A phenylalanine in a surface loop marks this site on the target, a bacterial MmcQ-like protein, and side chains from the binder, a nanobody, gather around its ring.

Target sequence: MNPNTTLHKYLINLPAALLDYPFGDDIHVYKVEGKVFAIYFEDAKSKRLNLKCDPVLAEQLRMVFSEVTPGYHMNKKHWNTVDLTGNLPQSEVFKQIDHSYALIVKKLPKAVKQRLRIQHEGLAWLS

Starting nanobody: QVQLVETGGGLVQPGGSLRLSCTASGFTVSEVMMNWVRQAPGKGLEWLSGISGESGGTYYADSVKGRFTISRDNAKNTLYLQMNSLQPDDTAVYFCAKTGYEIIDDRLKVSFDIWGQGTQVTVSS

Here is the predicted structure of the unmutated complex.
Amino acid sequence: MNPNTTLHKYLINLPAALLDYPFGDDIHVYKVEGKVFAIYFEDAKSKRLNLKCDPVLAEQLRMVFSEVTPGYHMNKKHWNTVDLTGNLPQSEVFKQIDHSYALIVKKLPKAVKQRLRIQHEGLAWLS
Amino acid sequence: QVQLVETGGGLVQPGGSLRLSCTASGFTVSEVMMNWVRQAPGKGLEWLSGISGESGGTYYADSVKGRFTISRDNAKNTLYLQMNSLQPDDTAVYFCAKTGYEIIDDRLKVSFDIWGQGTQVTVSS
């Protein structure tokens, strides 16, 4: 993914987000504190984003949006794949990114959440 | 139904060349990272080379850089390893392998999830 895209900037600007390339430069893995909150895939035909999601919401999103399908190469209960080449509004994509990120950060150990809250204003809501 | 089959191994003299092939079925080699790995007699597995899916970017272990070349033919769904300047310590069973991953406790675990059966390369005078 081009590092100047709006999507990349949104993902990497989440507090404490780091980007990893464990499969060469084709697959972008976005992590916070070593935990994955987004995986971006791009090939000649498609651009896709794997995101963690509450299982009930995940099924609801798949019913509402044709662009949202069970997680590609992921646990299908907890992960969705978002097809970025369809008609899904950017605001909806960002909403699903925020949801994934929040699920990951909320599960971090208390001491880690405290350190992140001190280091990043955007995580002041973490207790 | 998912399978990798290596061919092209054999006996070669020191300084010689050999080309290995790996044909995939049940998945597309250009969609995933593919690798060559070898195991010398009595030794552990050694990663040699990888080729990334869409971009086709190539990566090499220092031990083979400049001597070995990874490539693929997407129409044939086949991975290749061109091996030049072979020496006796290149003697091994050579495997092709697919990189896979799984998420455990939200952490990425990367491993080789599909392996071929291997092809023997013997470098001896």

Numbering runs sequentially along each chain and follows no antibody scheme. The phenylalanine is target F23, approached by the binder's CDR1 and CDR3 loops. CDR2 faces acidic target residues D25, D26 and D43, while CDR3 extends over hydrophobic V36, I39 and M74 toward target K35 and K52. All structures and outcomes here are model predictions, so experiments might show something different.

## Trial 1: M33→F + T99→S

Binding-wise, the M33→F + T99→S variant is predicted to be improved. Binder positions 33 in CDR1 and 99 in CDR3 touch target F23 both before and after, although binder L108 loses contact with it. An aromatic partner may suit that ring better than a flexible methionine, but the smaller serine could also contribute. Both swaps carry forward into the parent, the best design so far, on which the next trial is built and judged.

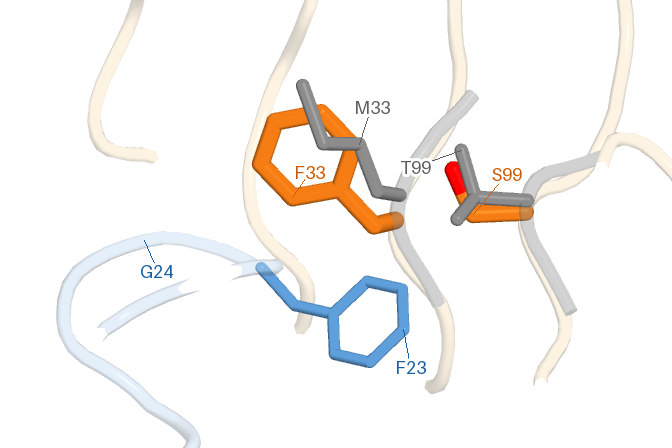
M33→F + T99→S beside target F23 and G24, with old side chains gray, new ones orange and target residues blue. The close-ups each come from a single predicted structure, whose polar contacts are dashed; the text goes by what most predictions agree on, which may be fewer bonds.

## Trial 2: S52→N + D105→G

In the model, it seems that the S52→N + D105→G variant binds much less strongly than the parent. Binder S52 in CDR2 only grazes target F23 and D26, whereas D105 in CDR3 makes a salt bridge and a backbone hydrogen bond to target K35. The variant cannot be placed reliably. Glycine removes a charge and may loosen the loop, and asparagine may crowd CDR2, so either could be responsible. The parent stays.

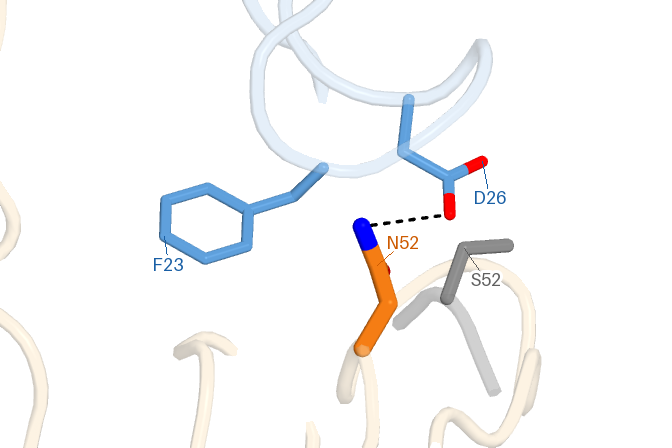
S52→N beside target F23 and D26.

## Trial 3: F33→L + D106→Y

Predicted affinity for the F33→L + D106→Y variant goes down sharply. In the parent, F33 rests against target F23, and CDR3's D106 forms a salt bridge with target K52 while pairing backbones with target V36. No dependable bound arrangement emerges for the variant. A bulky neutral ring seems a poor substitute for a small acid among lysines, though losing the ring at 33 may add to the cost. Neither swap is kept.

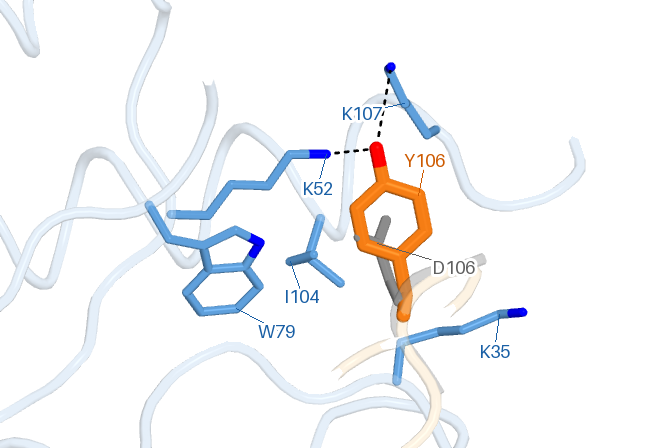
D106→Y among target K35, K52, W79, I104 and K107.

## Trial 4: G53→K + R107→L

For the G53→K + R107→L variant, the computed binding affinity improves. In CDR2, K53 keeps glycine's backbone hydrogen bond to target D26, lies against that residue and adds a hydrogen bond to the backbone of target E42. In CDR3, L107 gives up arginine's bond to target G34 but still touches target K35, now without a like charge.

Both swaps make electrostatic sense, adding positive charge near acids and removing it beside a lysine, and neither can take sole credit. The gain comes despite binder E54 and S55 each losing a hydrogen bond to target D26. This variant becomes the parent.

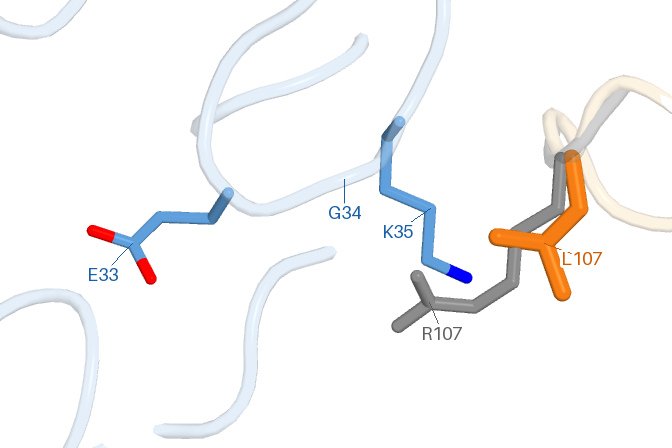
R107→L beside target E33, G34 and K35.

## Trial 5: K53→R + E54→R

Binding-wise, the K53→R + E54→R variant is expected to be impaired. Binder R53 adds a salt bridge to target D26, and R54 gains one to target E42 while giving up glutamate's contacts with target A44. Binder Y101 also leaves target I27. The contacts do not clearly explain the decline, but they show that new salt bridges need not improve a design. The parent is retained.

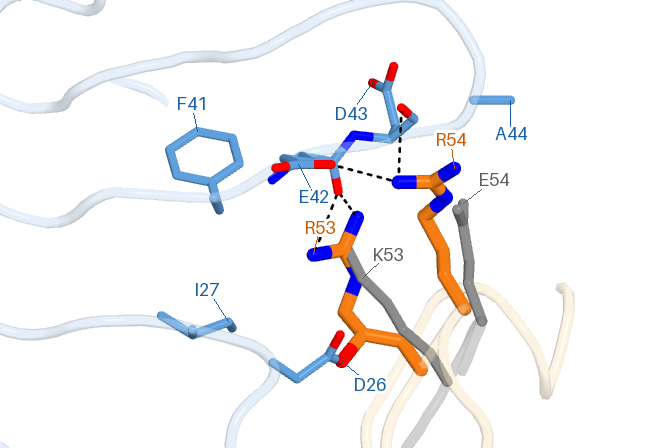
K53→R + E54→R near target D26, E42, D43 and A44.

## Trial 6: E54→I + L107→R

It seems from the prediction that the E54→I + L107→R variant binds about as strongly as the parent. Binder position 54 trades contacts with target D43 and A44 for contact with E42 and a backbone hydrogen bond to D26. Binder R107 recovers its bond to target G34, along with the like charge near K35. The swaps may each matter little, or they may cancel. The parent keeps E54 and L107.

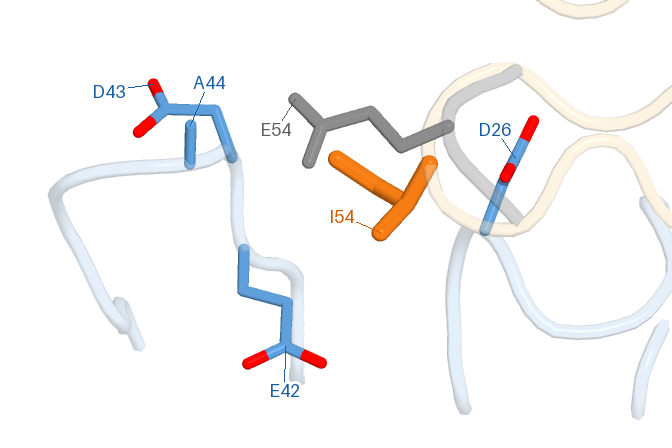
E54→I near target D26, E42, D43 and A44.

## Trial 7: I103→V

Predicted affinity for the I103→V variant goes up. In CDR3, isoleucine leans on target V36, I39 and M74. Valine keeps M74, reaches target W79 and forms a backbone-to-backbone hydrogen bond with target H73. This swap stands alone, so it earns the credit: one carbon less probably lets the loop settle closer to the target backbone. Binder D105 loses its salt bridge to target K35, which suggests that bridge is dispensable. V103 joins the parent.

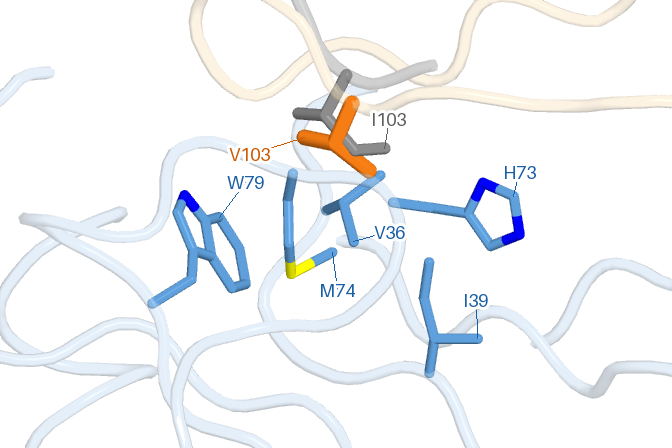
I103→V among target V36, I39, H73, M74 and W79.

## Trial 8: V103→E

For the V103→E variant, the modelled binding affinity declines steeply. Binder V103 sits against target M74 and W79, and with glutamate the model finds no convincing complex. The likely reason is the cost of stripping water from a carboxylate in largely nonpolar surroundings. Valine stays.

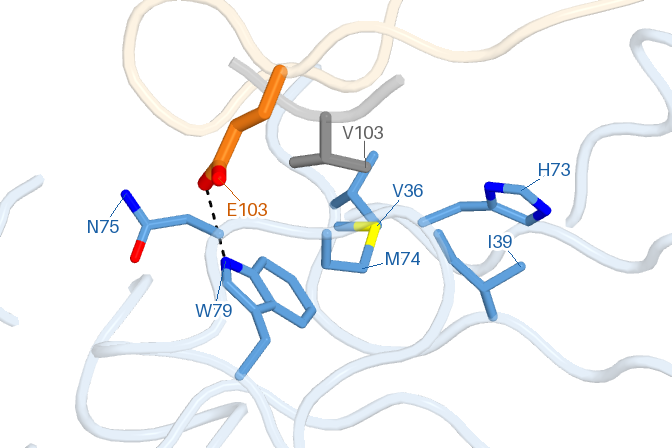
V103→E near target V36, I39, H73, M74 and W79.

## Trial 9: Y101→T + D106→Q

Binding-wise, the Y101→T + D106→Q variant is predicted to be severely impaired. In the parent's CDR3, Y101 spans target F23, I27, I39 and H73, and D106 pairs with target K52 and K107. The variant docks differently, with T101 near target F65, E92 and K95, and Q106 against target W125. Removing the ring and the charge together apparently leaves too little to hold the original site. Both swaps are dropped.

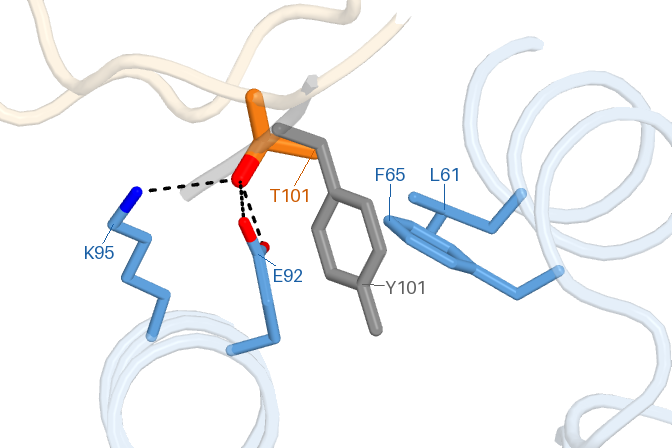
Y101→T near target L61, F65, E92 and K95, with the old binder laid onto the new pose.

## Trial 10: S52→D

It seems that the S52→D variant, as modelled, binds far less strongly than the parent. Binder S52 by now hydrogen-bonds to target D26. Aspartate bonds instead to the backbone of target D25, and binder K53 exchanges its backbone hydrogen bond to D26 for a salt bridge. An acid placed right beside these target acids is probably repelled, upsetting the local hydrogen bonds. Serine remains.

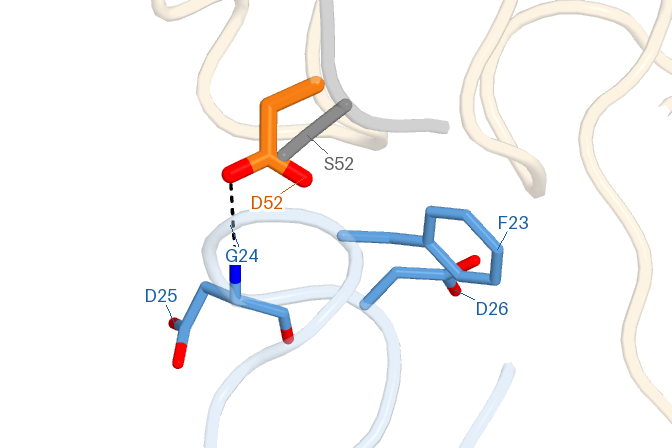
S52→D beside target F23, G24, D25 and D26.

## Trial 11: E54→T + Y101→V

Predicted affinity for the E54→T + Y101→V variant goes down a long way. Binder T54 leaves target D43 and A44 and hydrogen-bonds to D26 and the E42 backbone. Binder V101 still touches target F23 but loses tyrosine's reach to I27, I39 and H73. Since position 54 changes without net harm in trial 6, the missing ring is the likelier cause. The parent is unchanged.

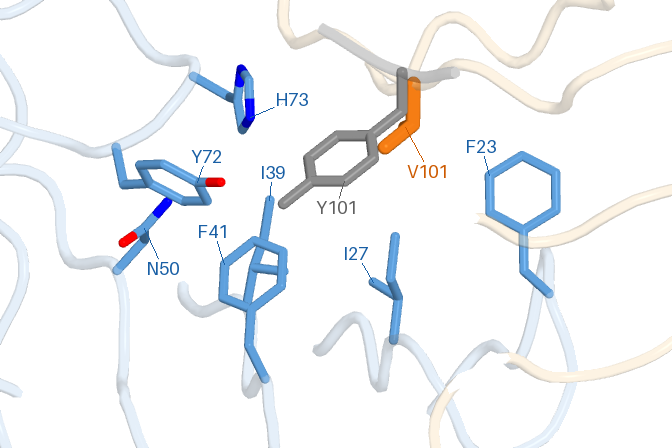
Y101→V among target F23, I27, I39 and H73.

## Trial 12: D106→F

For the D106→F variant, the expected binding affinity declines greatly. No trustworthy complex is obtained, but phenylalanine cannot replace the salt bridges from binder D106 to target K52 and K107, and its bulk may disturb the backbone pairing with target V36. This lone swap supports the idea that losing D106 also hurts in trials 3 and 9. Aspartate is kept.

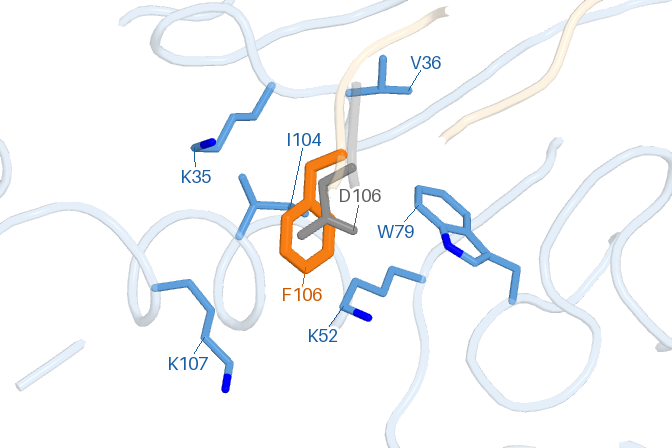
D106→F among target K35, V36, K52, I104 and K107.

## Trial 13: S99→T + G100→P

Binding-wise, the S99→T + G100→P variant is computed to be heavily impaired. Binder position 99 moves from target F23 to H73, while proline presses on the F23 ring that glycine only brushes. The shift spreads, with binder K53 leaving target D26 and binder V110 leaving F23. The starting design accommodates T99, so proline's constrained backbone is the stronger suspect. Neither swap carries forward.

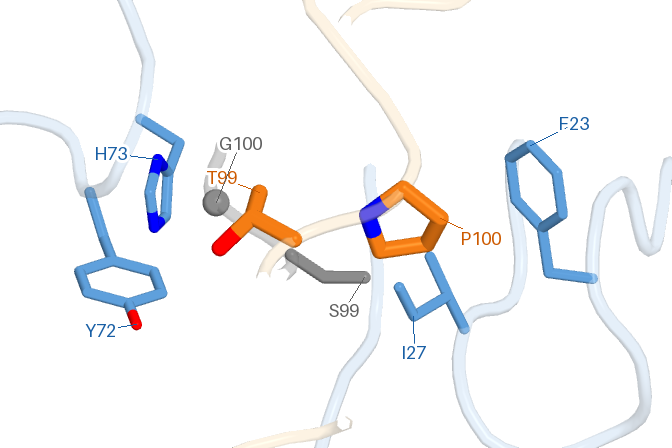
S99→T + G100→P near target F23, I27, Y72 and H73, with the old binder laid onto the new pose.

## Trial 14: E54→I + L108→W

In the model, the E54→I + L108→W variant seems to bind much less strongly than the parent. In CDR3, tryptophan keeps leucine's contacts with target P22 and V29 and adds F23 and I39. Binder I54 moves onto target D26 and E42, while binder F33 and S52 lose their hold on D26. Given trial 6, the large indole may be the problem, perhaps by wedging the surfaces apart, though I54 could behave differently here. The parent stands.

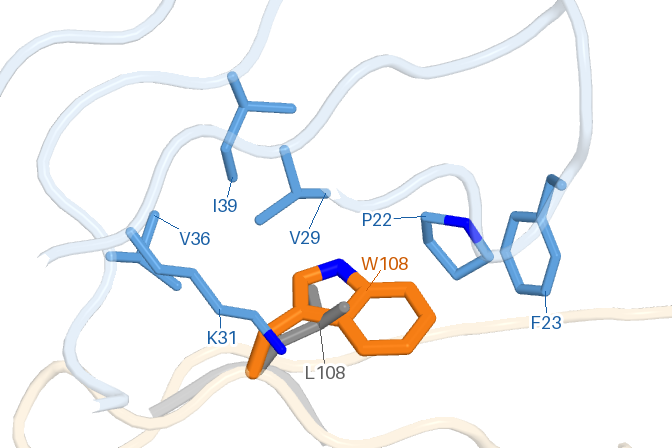
L108→W among target P22, F23, V29 and I39.

## Trial 15: F33→M + G100→S

Predicted affinity for the F33→M + G100→S variant goes down. Binder M33 retains target F23 but loses phenylalanine's contact with D26, and S100, like glycine, hardly meets F23. Binder L108 also slips off target V29. The result agrees with a preference for a ring at 33, although serine might restrict the CDR3 backbone. Both swaps are set aside.

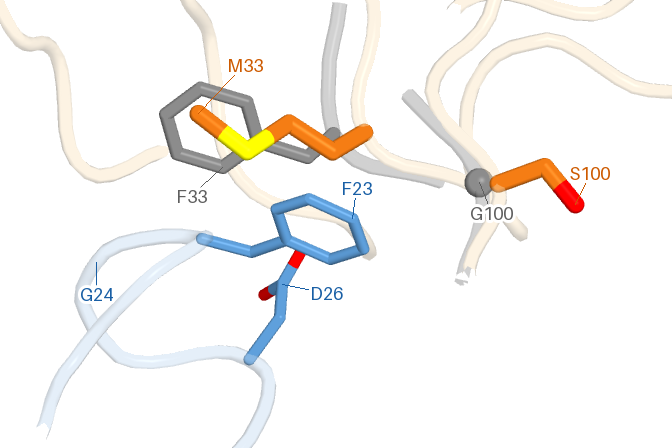
F33→M + G100→S beside target F23, G24 and D26.

## Trial 16: F33→G + L108→M

For the F33→G + L108→M variant, the predicted binding affinity declines drastically. Binder G33 loses target F23 and scarcely reaches D26, and binder S52 and Y59 lose their contacts with the same target loop. Binder M108 keeps target P22 and V29 and adds I39, so the gap at 33 is the more plausible cause. The parent stays.

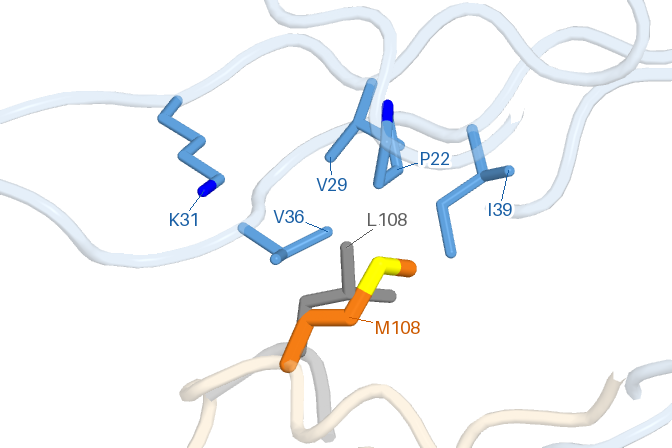
L108→M among target P22, V29, K31, V36 and I39.

## What this target wants

The best design in the series is the trial 7 variant, which carries M33→F + G53→K + T99→S + I103→V + R107→L. It is predicted to bind far better than the start, with moderate confidence in the modelled interface.

Final nanobody: QVQLVETGGGLVQPGGSLRLSCTASGFTVSEVFMNWVRQAPGKGLEWLSGISKESGGTYYADSVKGRFTISRDNAKNTLYLQMNSLQPDDTAVYFCAKSGYEVIDDLLKVSFDIWGQGTQVTVSS

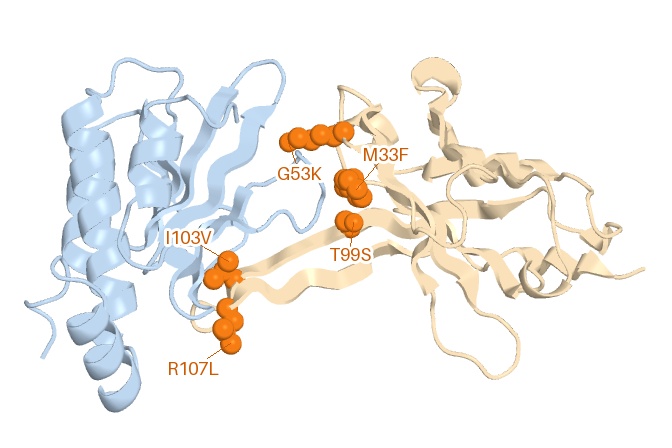
The whole final complex, with the target pale blue, the binder pale orange and side chains that differ from the start as orange spheres.

The clearest preferences come from single swaps. The predictions favor a compact hydrophobic valine at binder 103 against target M74 and W79, an aspartate at binder 106 for target K52 and K107, and a small neutral serine at binder 52 to hydrogen-bond with target D26.

Paired swaps give less certain support to aromatic rings at binder 33 and 101 around target F23, small residues at 99 and 100, and leucine at 108 against target P22 and V29. Lysine at binder 53 near the target's acids and leucine at binder 107 beside target K35 are favored as a pair.

The predictions argue against acids at binder 52 or 103 and a ring at 106, and more tentatively against proline at 100, tryptophan at 108, arginines at both 53 and 54, or shrinking 33 and 101. They favor side chains that match the local space and charge while leaving their neighbours' contacts with the target largely intact.